# Mutating a nanobody against a HEPN AbiU2-like domain-containing protein

The target, a HEPN AbiU2-like domain-containing protein from Alteromonadales: MNHNTMTLIGIQQIILDECLRALFYTRKYQTLDKTDFNKTCNACFTKTLIIQWCQIFGSRKEQVHWSKLQLPTGYPKFGQEIILSSNGLSAAEWKSYHNKMTTIRNKFFAHFDLDQLRGNIPCFEPALSVLLAYRQYLIDIIEHSNKQGQMVNRNFFDNDVLIEKIKEELAW

The starting nanobody, numbered sequentially along the chain: QVQLVESGGGLVQAEGSLRLSCLVSGDIFRYGLMGWYRQAPGKQREFVARILSPRITLYADSVRGRFTISKDNSKKTLYLQMGSLQPEDTAVYYCRLLGEDTYWGQGTQVTVSS

A model of the two together, with the target as the first chain:
């Protein structure tokens, strides 16, 4: 695995972890009283979640999109087959979900508020499933590369360890 | 609410074969990544195989070419076909479902005699 690929994985790792954190933070703020402060925090975490998710899984034009990962022969390929297997959606359902996420992300760039999008925000369970599948895929290819004597960033926690750390951050 | 139940373990001679099964209760079977892990006496639990999609699988180097992971969505069952078994394959084998939560089965013993 070359240096550019390792750098891309490192950037994706940071984005995936921040996205995962934002997702769990939105779940926390969904359970709180609907004060202006709590609604504002939830809106910020929701925007962060959608923007960062789309950096990895949105448009193929994104500089750090999952499709930009170039691996040597013998490595498993991430793609739509794994995505559909991870989220339980048909190809048509996934296309519709993906379009909703990217459309909302594009509206954030046009300075629309989350209140203007109320009722159009999708359920985040498919987004979470794909995130965890890709994150596990990156862990697996890093482990394969390490067995061949190539070192990559060691701060890449297992999915369940990271989720537990995030839950501890919320002091719940 | 979600349970993973392994079966198919037992005592087998070296070079023999076994097929492990993992029955998943609940609706979660389609969601998340499934795989097999094993723990030999006195050792840490180690990765054996993971199925990323019906056609895309990962194996530990020690079992590549000898073991085959598969799943049957209609039966909600994950399989591990083990061939050319060796004494070093002796372990408790665990099914794992990787999602938001991590789900483990209780394990099934595989013992390979020389």

Every structure and effect here is a model's prediction, plausible but never verified by measurement.

## D101E

We begin in the nanobody's CDR3, where D101E was predicted to bind better than the starting design. The aspartate had only grazed the target's K167, and the longer glutamate made no steady target contact, so the contacts don't explain the gain. This became the best design so far.

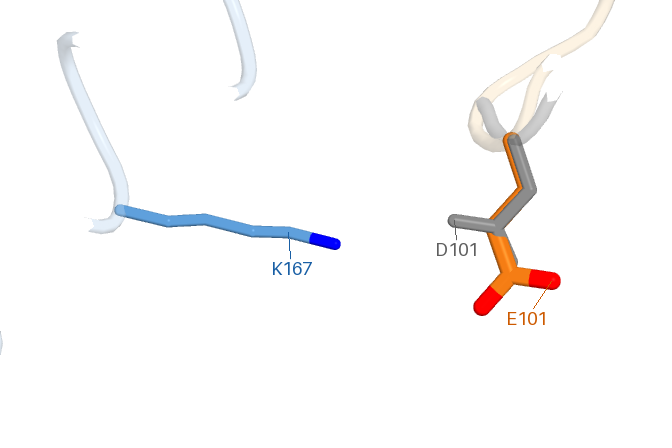
D101E beside the target's K167, with the old side chain in gray, the new one in orange and the target in blue. These views use one predicted model apiece and draw its polar contacts as dashes; only those that persist from model to model count as bonds in the text.

## L33R

With L33R, in CDR1, the predicted effect was strongly negative. Leucine had rested against the target's Q136; with arginine, the model could not place the nanobody with confidence. A long, charged side chain probably fitted poorly where a compact hydrophobic one had sat. Leucine stayed.

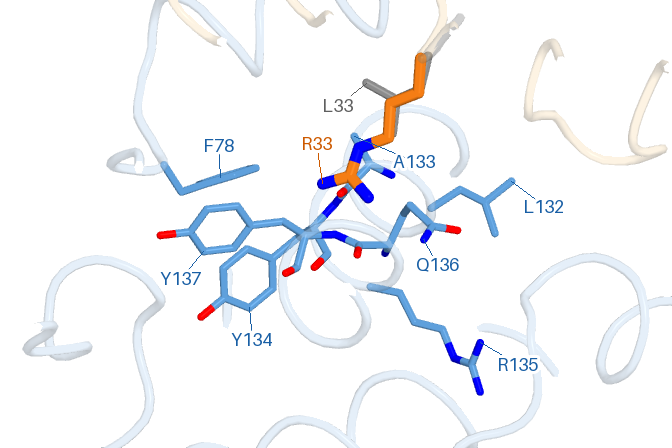
L33R laid onto the earlier design's pose, with target residues including L132, A133, Q136 and Y137.

## R30L

Also in CDR1, R30L came out behind in the prediction. Arginine had brushed the target's S85 and G88, and leucine brushed only S85. Elsewhere, the nanobody's L52, I56 and R64 gained contacts with the target's Y137, P76 and H144, respectively. None of this accounts for the setback, and the mutation was dropped.

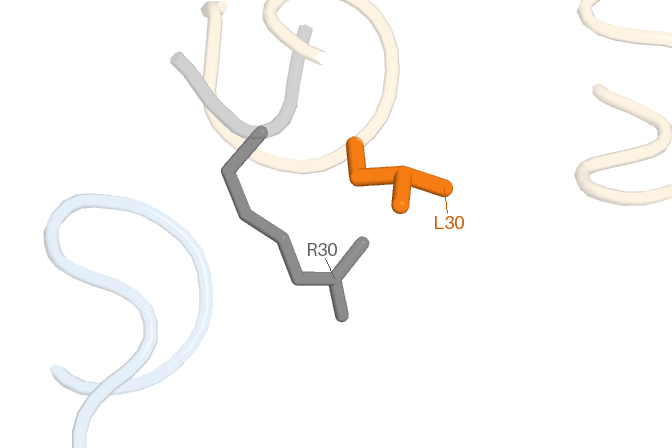
R30L with the old binder laid onto the new pose, and no target residue near enough to draw.

## S53I

Over in CDR2, S53I was predicted to bind far worse. Serine had nestled against the target's E81 and I82, hydrogen bonding to E81. Isoleucine is bulkier and has no hydroxyl, which may be why no reliable pose emerged. Serine was kept.

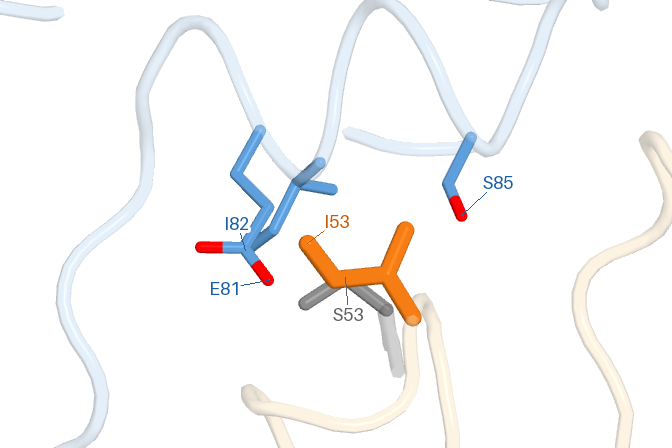
S53I laid onto the earlier design's pose, with the target's E81, I82 and S85.

## L52V

Next door, L52V fell far behind in the prediction. Leucine had packed against the target's P76 and I82, whereas valine left the binding pose uncertain. Both are hydrophobic, so I would suspect shape: valine is shorter and may not reach that patch. Leucine remained.

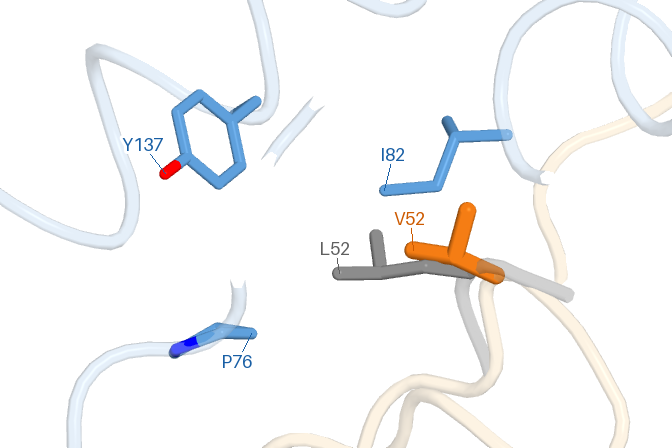
L52V laid onto the earlier design's pose, with the target's P76, I82 and Y137.

## R30M

Back in CDR1, R30M had a large negative predicted effect. The model found no convincing pose with methionine, although arginine had only skimmed the target's S85 and G88. Such light contacts offer no explanation, and the mutation was discarded.

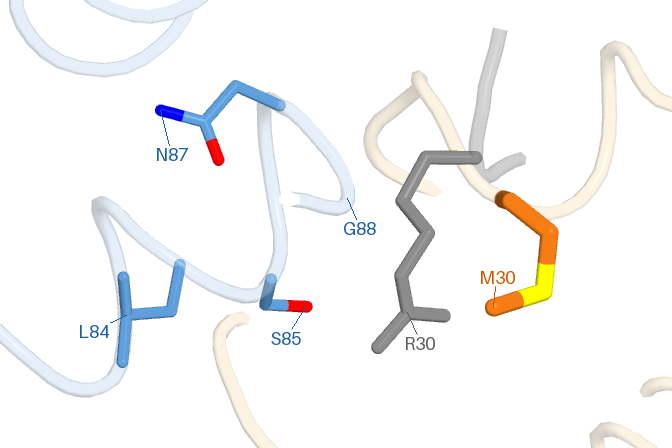
R30M with the target's L84, S85, N87 and G88.

## E100W

The design with E100W, in CDR3, came out far ahead in the prediction. Glutamate had packed against the target's F24 and L128 and formed a salt bridge with R27, but it sat near the like charge of E125. Tryptophan lay against the target's L23, F24, R27 and L128, hydrogen bonded to E125, and made a backbone hydrogen bond to K167. Filling this largely hydrophobic site and relieving the repulsion apparently outweighed the lost salt bridge.

The pose shifted, too. The nanobody's Y31 gained packing with the target's E125 and P126 and a backbone hydrogen bond to S129, while CDR2 gave up some packing with the target's P76 and E81. E100W joined D101E in the best design so far.

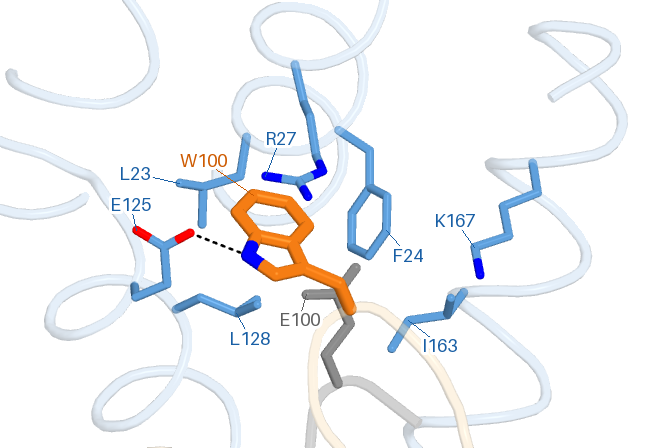
E100W among the target's L23, F24, R27, E125, L128, I163 and K167.

## S53K

On that new background, S53K was predicted to bind much worse. Lysine kept serine's packing against the target's E81 and I82 and exchanged the hydrogen bond to E81 for a salt bridge. The nanobody's L52 gained a backbone hydrogen bond to the target's S85, but its R55 stopped packing against E81. Together with the isoleucine result, this suggests that the spot needs a small side chain, even when a larger one brings a complementary charge. Serine stayed.

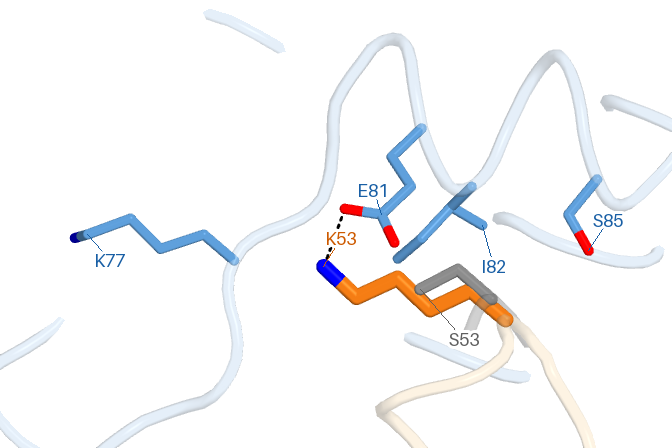
S53K with the target's K77, E81, I82 and S85.

## Y31D

In CDR1, Y31D left the prediction essentially unchanged. Tyrosine had leaned on the target's N87, E125 and P126, with a backbone hydrogen bond to S129; aspartate merely grazed S86, N87 and S129. So a residue can look well connected and still be replaceable, for reasons the contacts don't reveal. Tyrosine was retained.

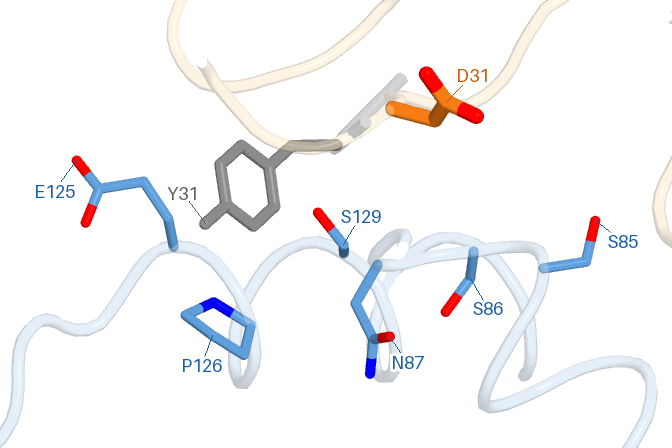
Y31D with target residues including N87, E125, P126 and S129.

## W100L

For W100L, the predicted effect was sharply negative. Leucine touched the target's R27, E125 and L128, but lacked tryptophan's packing against L23 and F24 and its hydrogen bonds to E125 and K167. The nanobody's Y31 also lost its bond to the target's S129. Removing the negative charge was therefore probably not the whole story at this position: the broad ring and its NH group seemed to matter. Tryptophan was kept.

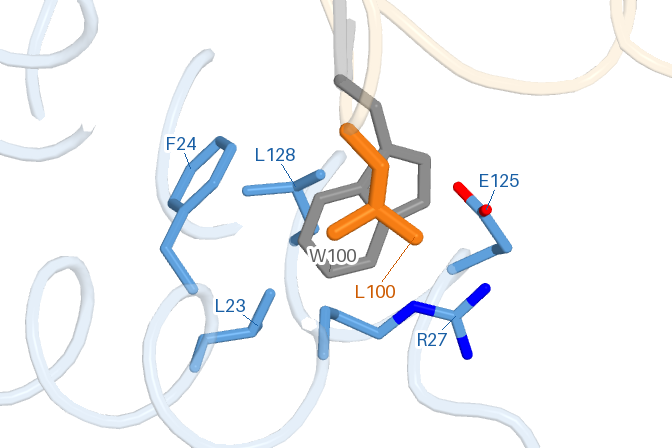
W100L with the target's L23, F24, R27, E125 and L128.

## G32D

The CDR1 mutation G32D finished well behind the best design so far in the prediction. Glycine had hardly touched the target's S86. Aspartate made a hydrogen bond to the target's S129, while the nanobody's Y31 came away from the target's P126. Perhaps the loop needed glycine's flexibility, or a charge was costly to bury here. Glycine remained.

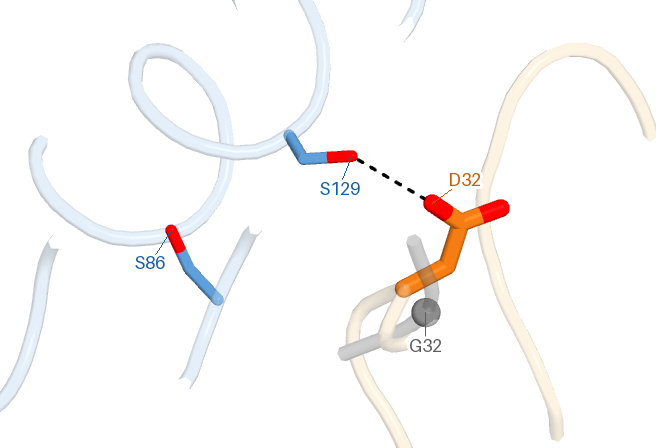
G32D with the target's S86 and S129.

## L98P

In CDR3, L98P made no real difference to the prediction. Leucine had packed against the target's N159 and I163, and proline held no steady contact. The nanobody's L33 picked up the target's S86, while its Y31 lost the target's P126 and S129 and its L52 lost Y137. The contacts don't show why those losses cost so little. The mutation was not adopted.

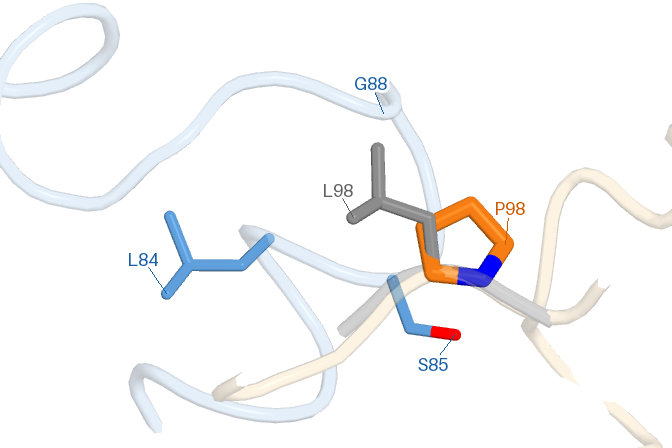
L98P with the old binder laid onto the new pose, and the target's L84, S85 and G88.

## R55T

Returning to CDR2, R55T came out ahead in the prediction. Arginine had packed against the target's E81 and formed a salt bridge with it; threonine kept the packing and made a hydrogen bond instead. A short side chain has less freedom to lose on binding, which may have made this the cheaper way to engage E81. R55T was carried forward into the best design so far.

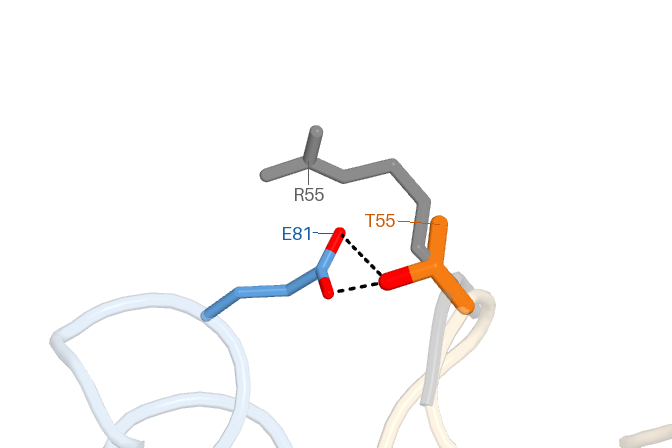
R55T beside the target's E81.

## R30L with E100W and R55T in place

This time, the predicted effect of R30L was neutral. The nanobody's R30 had been making a backbone-to-backbone hydrogen bond with the target's G88, whereas leucine only brushed S86, N87 and G88. The same mutation had been unfavorable earlier, so its effect seemed to depend on the surrounding design. Arginine stayed.

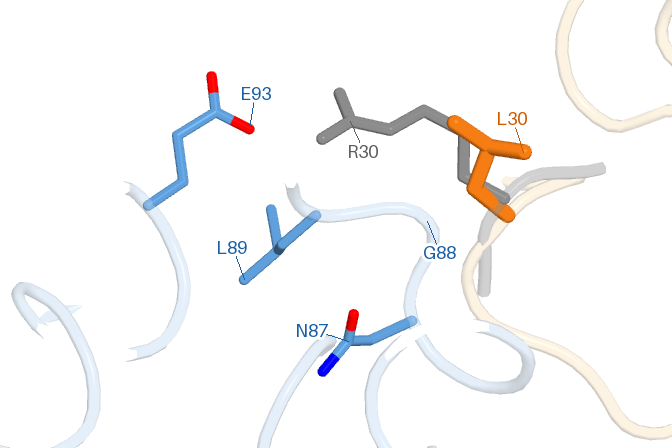
R30L with the target's N87, G88, L89 and E93.

## L33P

With L33P, the nanobody was predicted to bind far worse. Proline packed against the target's L132, where leucine had met Q136. The nanobody's K71 gained a hydrogen bond to the backbone of the target's S85, but its R30 lost the bond to the target's G88, and its Y31 lost packing with N87 and P126. Proline's rigid ring may have distorted CDR1. Since arginine also fared badly, leucine's particular size and shape probably suited the site, and it was kept.

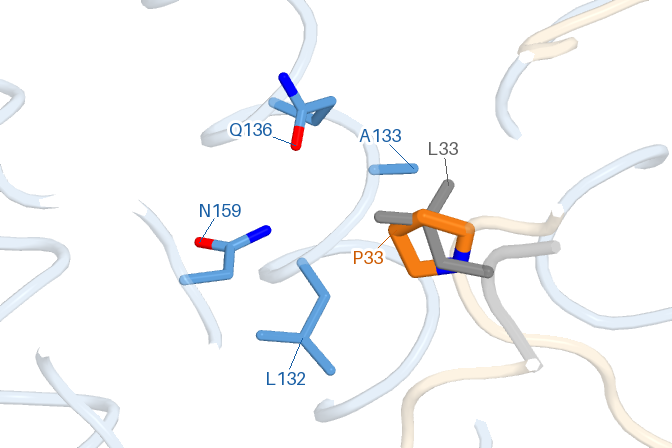
L33P with the target's L132, A133, Q136 and N159.

## What this target wants from a binder

The best design overall carried D101E, E100W and R55T. It had a confidently modelled interface and was predicted to bind far better than the start.

Its sequence: QVQLVESGGGLVQAEGSLRLSCLVSGDIFRYGLMGWYRQAPGKQREFVARILSPTITLYADSVRGRFTISKDNSKKTLYLQMGSLQPEDTAVYYCRLLGWETYWGQGTQVTVSS

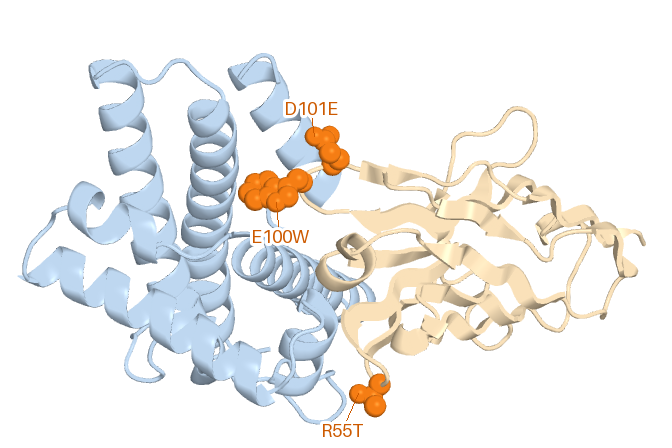
The whole final complex, with the target in pale blue, the binder in pale orange and the side chains that differ from the start as orange spheres.

So what did the predictions favor? Above all, they favored a large aromatic side chain at nanobody position 100, with tryptophan covering the target's L23, F24, R27 and L128 and hydrogen bonding to E125. Beside it they preferred glutamate at 101, which in the final model formed a salt bridge with the target's K167 and a hydrogen bond to W172.

Around the target's E81, they favored small hydroxyl side chains, the nanobody's S53 and T55. They preferred leucine at nanobody position 52, against the target's I82, Q136 and Y137, leucine at 33, against Q136, and glycine at 32. Salt bridges from the nanobody's R50, D61 and R96 to the target's D140, K147 and D160, respectively, were also modelled but never tested by mutation.

Nanobody positions 31 and 98 each tolerated the substitution tried, while position 30 was sensitive in ways its contacts did not explain. The predictions argued against bulk at 53, a shorter side chain at 52, arginine or proline at 33, aspartate at 32, and leucine or glutamate at 100. Throughout, fit appeared to count for more than simply adding a salt bridge or hydrogen bond.